# Fitting a nanobody to a Streptomycetaceae acyl carrier protein

A surface that mixes hydrophobic and acidic side chains poses an awkward problem: a binder must cover the oily parts without burying charges that have no partner. The target here, an acyl carrier protein from Streptomycetaceae, presented such a surface to a 123-residue nanobody.

Target sequence: MIGEELQTVIRNQAPDLSEGRPLTADDKLLDLGIDSLGLVELIINIEESFSIVIPDEDMLADNFTSVGTVADLVERIKATSR

Starting nanobody: QVQLVETGGGLVQAGGSLRLSCVASGGGYHILRMGWFRQAPGKERDFVAGIRILSGRTYYQDSVKGRFTISRDNAKNTVYLQMNSLKPEDTAVYYCKAIAIRIGADIDLDAVWGRGTLVTVSS

Co-folded model of the target and the binder:
Amino acid sequence: MIGEELQTVIRNQAPDLSEGRPLTADDKLLDLGIDSLGLVELIINIEESFSIVIPDEDMLADNFTSVGTVADLVERIKATSR
Amino acid sequence: QVQLVETGGGLVQAGGSLRLSCVASGGGYHILRMGWFRQAPGKERDFVAGIRILSGRTYYQDSVKGRFTISRDNAKNTVYLQMNSLKPEDTAVYYCKAIAIRIGADIDLDAVWGRGTLVTVSS
Repeated sequence: MIGEELQTVIRNQAPDLSEGRPLTADDKLLDLGIDSLGLVELIINIEESFSIVIPDEDMLADNFTSVGTVADLVERIKATSR
Repeated sequence: QVQLVETGGGLVQAGGSLRLSCVASGGGYHILRMGWFRQAPGKERDFVAGIRILSGRTYYQDSVKGRFTISRDNAKNTVYLQMNSLKPEDTAVYYCKAIAIRIGADIDLDAVWGRGTLVTVSS
């Protein structure tokens, strides 16, 4: 399940995505048009929107391959930081 | 690729101040974060201070809040650590760290460390 807040943050970095198309866990960030600069901005916006700090050890490419992996990362950090 | 060089370490008496610098060089990357870690003899490397490069937001270990200030000069690709009211327990090798993403089609995140600079605080 991809929450609305995360979908909004991701859509802001995905200019070619149709407004009505729901994001799914299998959607790859690169396929959404999120390149290296888009990922920098996505990470910043995630930390601000969720009021979390992504630990340096979680700054790994594998955590940012798809919408689902990003959602899993965010939920794990929220659970440990409240 | 990206290289980090720390300067500014040295010997200082308790209560004194030092300013560390970390210069990032090399092309082909976006730096997301820079920060300082320290390692005292026989201890693990501990976070000291960090800065998000684009937003400027700063983060500090509780033991250094109010005494240390991290800042940036993006034009020089440099971050600074101003260390005031130094205590003997601040004695450590201070390392600069960066999290960088390579410019390109692939998502490629790297953690990069400097060689470290020794800070000794005598009582």

Every structure below, and every gain, loss or tie in binding, was computed rather than measured. Residues are numbered sequentially along each chain, not by an antibody scheme.

The site included helical target residues such as S36, L39, V40, I44, E47 and D56, and loop residues such as M59, L60 and F64. All mutations were in the nanobody, and each round was made on, and compared with, the working design, meaning the best so far.

## Round 1: I99F/L109K

The binder bearing I99F/L109K was predicted to stick far worse than the starting design. In CDR3, I99 had rested on target D56 and M59, and L109 on target M59, L60 and F64. The variant could not be placed reliably. A charged lysine against that oily patch was a plausible cause, though the bulkier phenylalanine may also have contributed.

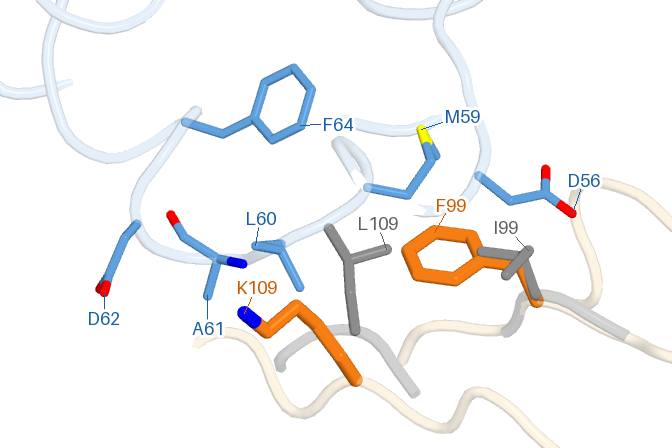
I99F/L109K laid onto the earlier design's pose, with old side chains gray, new ones orange, and target residues including D56, M59, L60 and F64 blue. Throughout, dashed lines are the polar contacts of just the one model drawn; the text counts only contacts that most of the models share.

## Round 2: L32G/R52L

In silico, L32G/R52L lowered affinity. L32 in CDR1 had touched target V40, and R52 in CDR2 had formed a salt bridge with target E47. The mutations removed a hydrophobic side chain and a complementary charge together, and no trustworthy pose emerged to tell their effects apart.

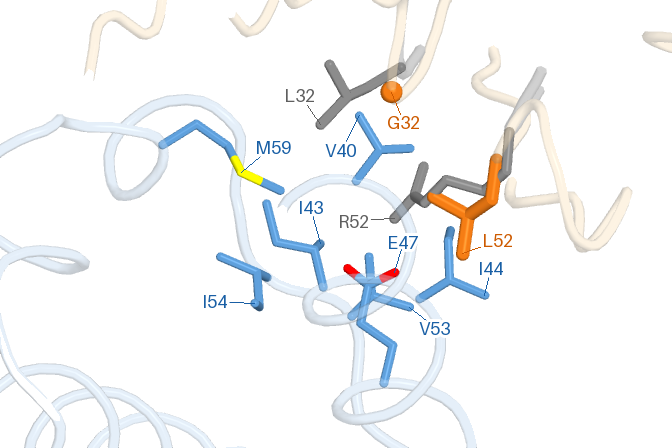
L32G/R52L with target V40, I43, I44 and E47.

## Round 3: R102S

Under R102S, predicted binding was better. The CDR3 arginine had only grazed target S36, whereas S102 and nearby G104 now made backbone hydrogen bonds with it. Target A61 also traded its contact with binder I107 for one with L109. The smaller residue perhaps let the loop settle closer, and this variant became the working design.

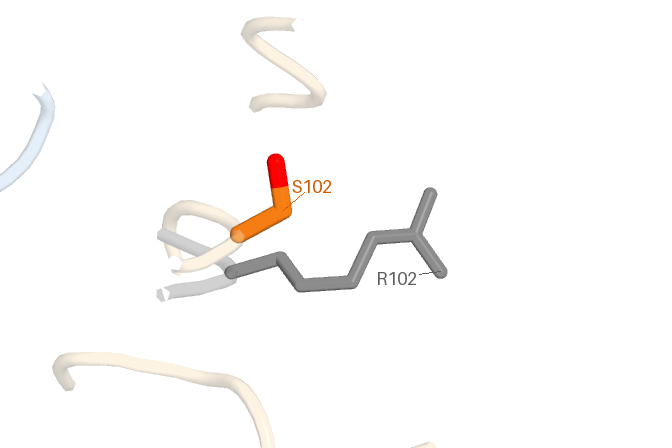
R102S, with no target residue near enough to be drawn.

## Round 4: R33K/S55A

Judged against the working design, the R33K/S55A variant's modelled hold was looser. R33 in CDR1 had formed salt bridges with target E47 and D56, hydrogen-bonded to the target I54 backbone and leaned on M59. Lysine, lacking arginine's broad guanidinium group, kept only the D56 bridge. A55 in CDR2 gained contact with target I44, but the CDR3 backbone bonds to S36 disappeared. The thinner polar network seemed the likelier cause, and the pair was dropped.

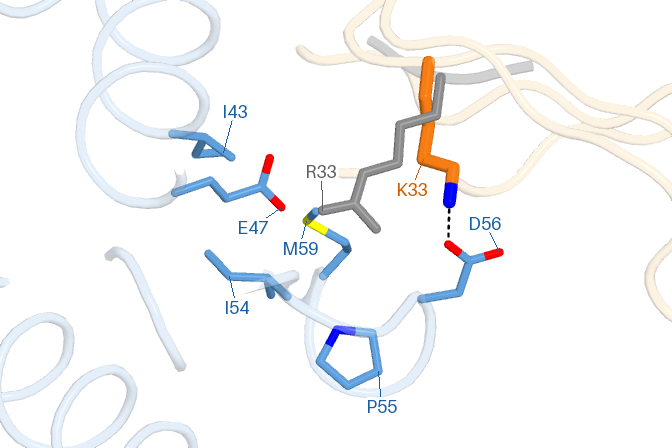
R33K with target E47, I54, D56 and M59.

## Round 5: L32Y

Binding-wise, the L32Y variant was predicted to be severely impaired. Leucine had sat against target V40, and with tyrosine no dependable binding mode was found. The large, rigid ring may have been hard to accommodate.

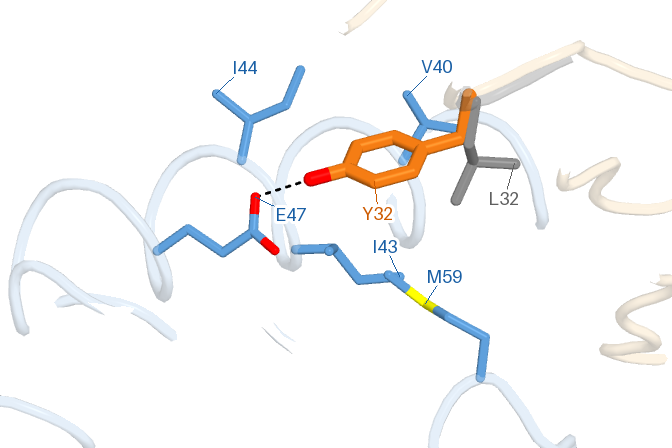
L32Y with target V40, I43, I44, E47 and M59.

## Round 6: I103V

The binder bearing I103V was expected to stick about as well as the working design. Either residue at this CDR3 position only brushed target S36, so trimming a methyl group apparently cost little. I103 was retained.

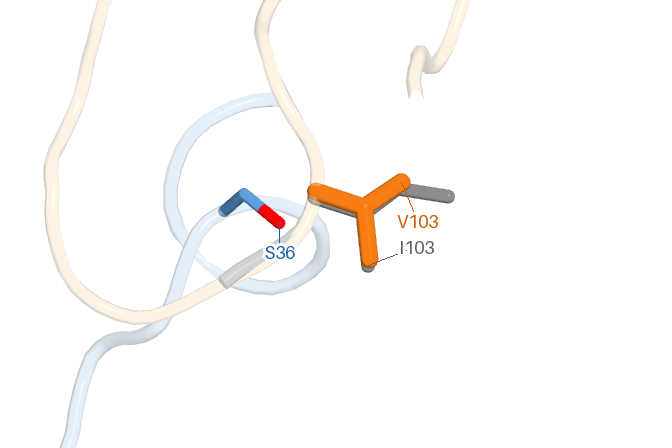
I103V with target S36.

## Round 7: R33M/I99N

In silico, R33M/I99N lowered affinity sharply. Methionine lay against target D56 and M59 but lost arginine's salt bridges and its hydrogen bond to target I54, whose backbone bonded to binder R52 instead. The polar N99 scarcely reached D56 and M59, where isoleucine had packed. Lost charge pairing and lost packing could each have mattered.

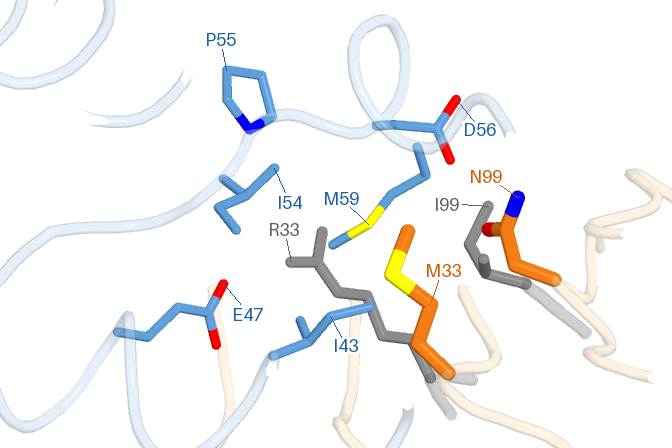
R33M/I99N with target E47, I54, D56 and M59.

## Round 8: I103L

Under I103L, computed binding was worse. Leucine skimmed target S36 just as isoleucine had, so the contacts offered no explanation. Because valine was tolerated, the loop might prefer a side chain that branches next to the backbone.

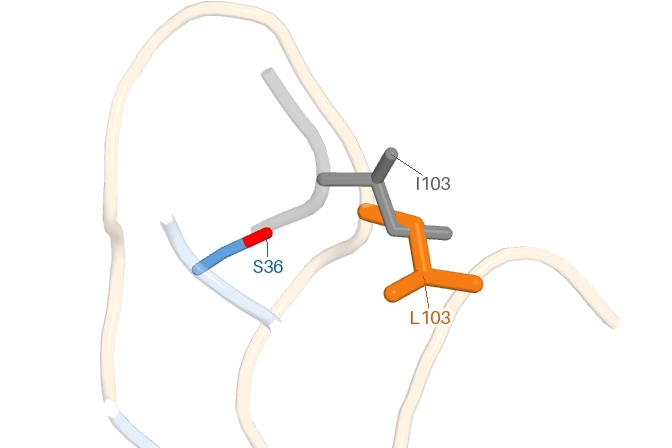
I103L with target S36.

## Round 9: L109I

Judged against the working design, the L109I variant's predicted hold was firmer. Both isomers lay on target M59, L60, A61 and F64. With the partners unchanged, the gain may have come from a closer fit of isoleucine's shape to this hydrophobic patch. L109I was carried forward.

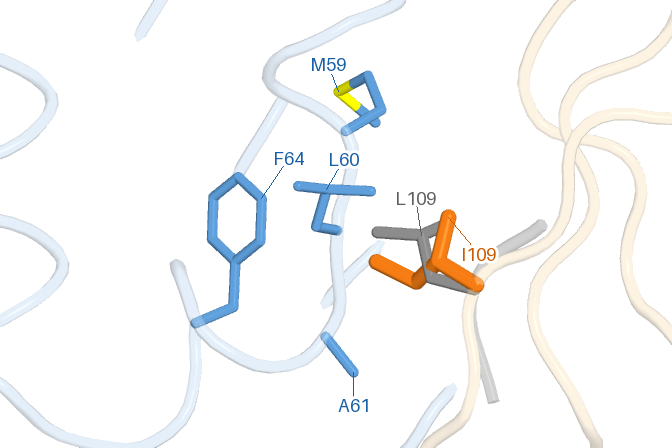
L109I with target M59, L60, A61 and F64.

## Round 10: L32M/I107L

Binding-wise, the L32M/I107L variant was improved in the model. M32 kept leucine's contact with target V40 and also reached M59, as a long, flexible side chain can. L107 in CDR3 met target L30 and S36, as isoleucine had. Binder L54 and S55 gained packing on target V40 and I44, respectively. Neither mutation could be credited alone, and both joined the working design.

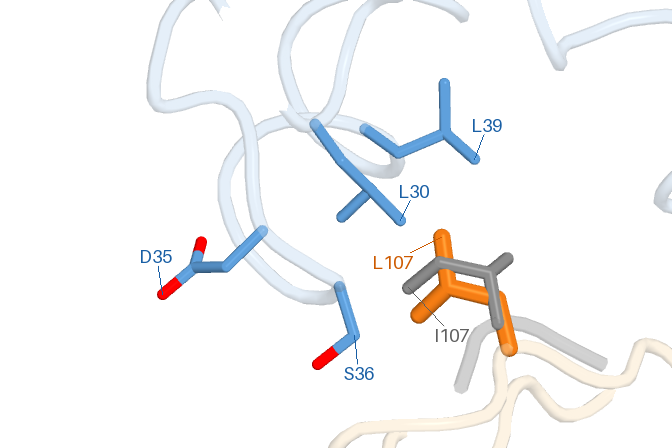
I107L with target L30, D35, S36 and L39.

## Round 11: M32Y

The binder bearing M32Y was predicted to stick worse than the working design. Tyrosine gave up target V40, touched I43, I44, E47 and M59, and hydrogen-bonded to E47, while binder R52 gained a salt bridge to target E48. However, binder R33, L54 and S55 lost their packing on target M59, E41 and I44, respectively. The ring seemed to win its contacts at its neighbors' expense.

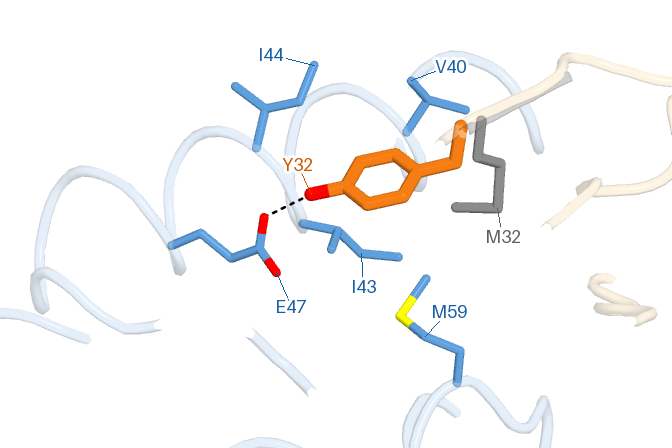
M32Y with target V40, I43, I44, E47 and M59.

## Round 12: H30V/S55Y

In silico, H30V/S55Y lowered affinity. H30 in CDR1 had covered target S36 and L37, but valine touched V40 instead. Y55 stayed on target I44 and added a hydrogen bond to E47, while binder L54 came off target V40 and E41. The new bond and some extra contacts elsewhere apparently did not repay these losses.

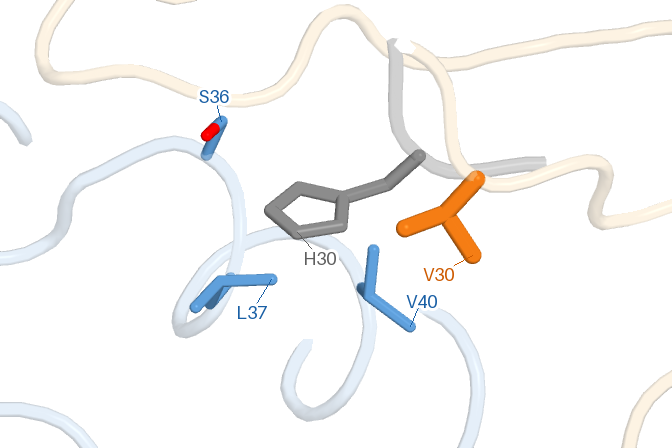
H30V with target S36, L37 and V40.

## Round 13: H30L/I109G

Under H30L/I109G, predicted binding was much worse. H30 had lain on target S36 and L37, and I109 on M59, L60 and A61. The variant had no credible pose. Glycine would leave the hydrophobic patch uncovered, although the histidine's replacement could share the blame.

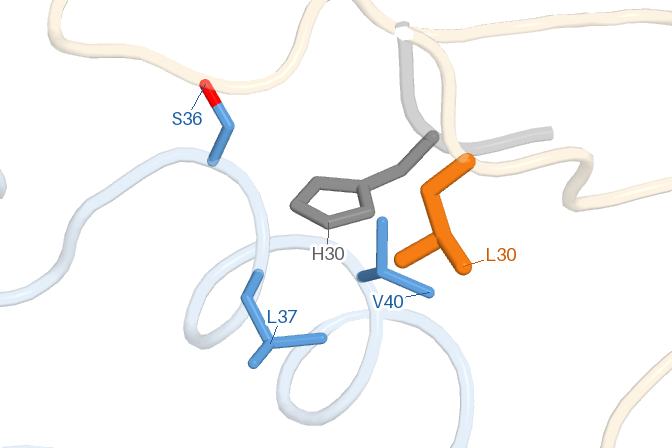
H30L with target S36, L37 and V40.

## Round 14: I101L/A105Q

Judged against the working design, the I101L/A105Q variant's computed hold was neither firmer nor looser. In CDR3, L101 preserved the packing on target S36 and L39, and Q105, like alanine, hardly met target L30. Binder H30 gained a hydrogen bond to S36 while L107 left L30. A conservative swap and a peripheral one seemed tolerable together, but neither was kept.

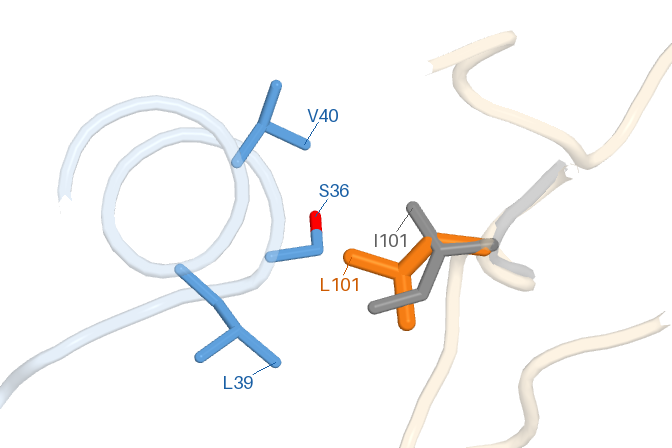
I101L with target S36, L39 and V40.

## Round 15: M32Y/I103V

Binding-wise, the M32Y/I103V variant was heavily impaired in the prediction. Y32 spread over target V40, I43, I44 and M59 and bonded to E47, while binder R33, L54 and S55 again lost packing. V103 moved from grazing target S36 to resting on D35 and S36. Tyrosine, unfavorable alone, was the main suspect, but the contacts did not explain the steeper drop.

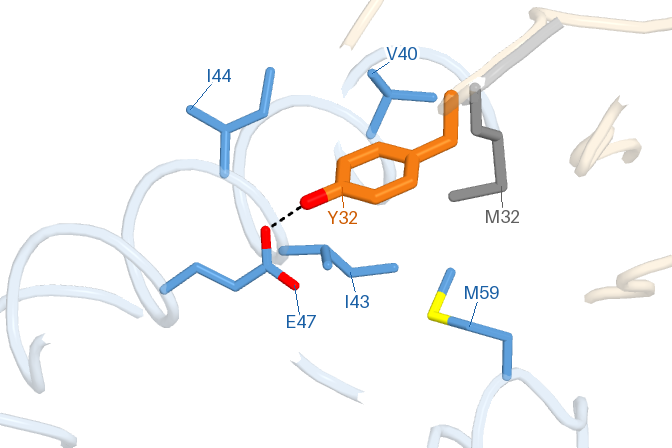
M32Y with target V40, I43, I44, E47 and M59.

## Round 16: L54R/S55T

The binder bearing L54R/S55T was expected to stick about as well as the working design. In CDR2, R54 kept leucine's packing on target V40 and I44 and turned the E41 contact into a salt bridge, while T55 stayed on I44. The cost of stripping water from the charges may have offset the new bridge. The pair was not adopted.

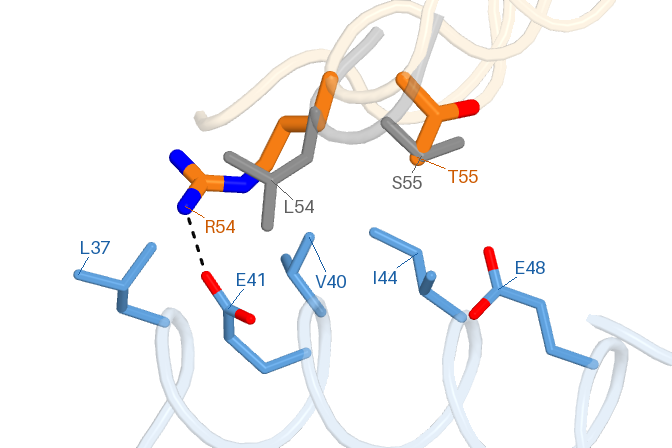
L54R/S55T with target V40, E41 and I44.

## Round 17: I103V

In silico, I103V on the current working design left affinity essentially unaltered. Valine, like isoleucine, made only glancing contact with target S36. I103 stayed, and the result supported tyrosine as the chief liability in round 15.

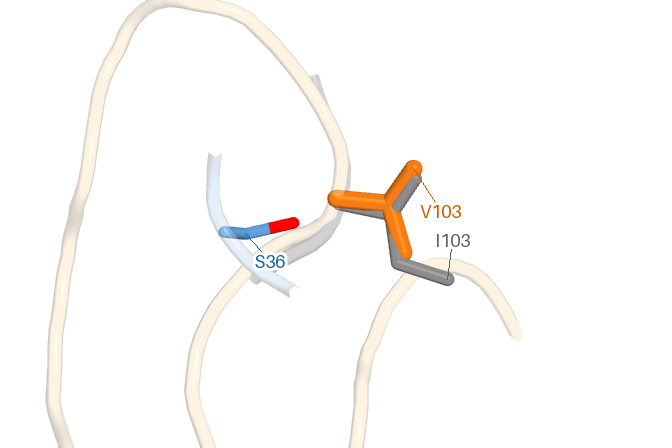
I103V with target S36.

## Round 18: D106E

Under D106E, modelled binding was effectively unaffected. Neither acidic residue made lasting contact with the target from this CDR3 position, though neighboring L107 shifted from target L30 toward A61 and F64. D106 was retained.

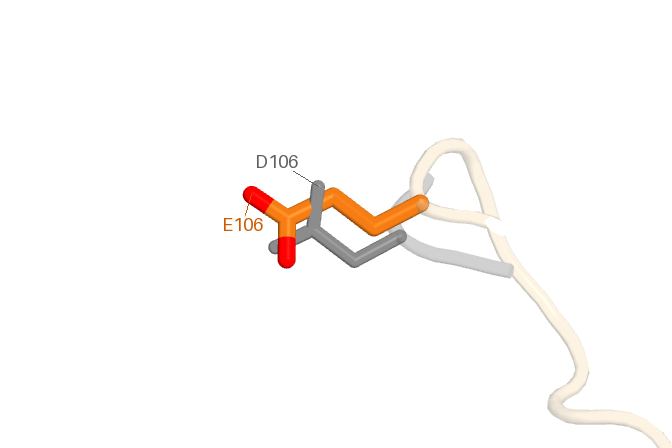
D106E, with no target residue within drawing range.

## The resulting design

The best design overall came from round 10 and carried L32M/R102S/I107L/L109I. It was predicted to bind far better than the starting nanobody, with moderate confidence in its modelled interface.

Final nanobody: QVQLVETGGGLVQAGGSLRLSCVASGGGYHIMRMGWFRQAPGKERDFVAGIRILSGRTYYQDSVKGRFTISRDNAKNTVYLQMNSLKPEDTAVYYCKAIAISIGADLDIDAVWGRGTLVTVSS

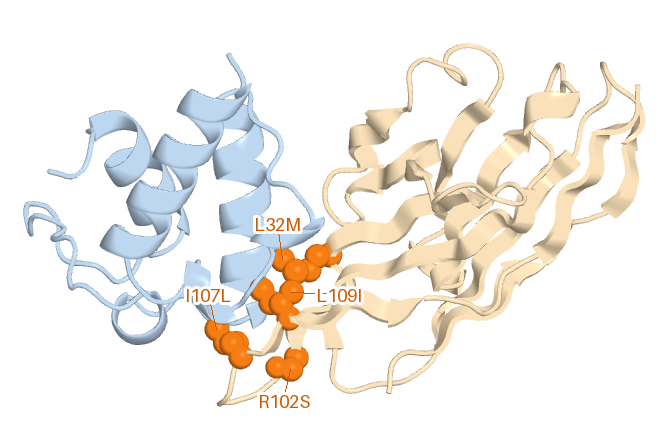
The whole final complex, with the target pale blue, the binder pale orange and the side chains that differ from the start as orange spheres.

## What this target wants from a binder

The predictions favored positive charge facing the target's acids: binder R33 between E47 and D56, supported by R52 at E47 and K97 at D56. Variants replacing either arginine fared worse, though each carried a second mutation, and K97 was never varied.

Around these charges, the models favored aliphatic side chains: I109 on target M59, L60 and A61, I99 on D56 and M59, isoleucine or leucine at 101 on S36 and L39, and M32 on V40 and M59, which arrived together with L107 on L30 and S36. Near target S36, they preferred serine to arginine at 102 and isoleucine or valine to leucine at 103. Binder positions 54, 55, 105 and 106 accepted some substitutions without predicted gain.

The clearest thing to avoid was tyrosine at 32, even when it added a hydrogen bond. Lysine or glycine at 109, phenylalanine or asparagine at 99 and replacement of H30 also looked unfavorable, on the weaker evidence of paired mutations.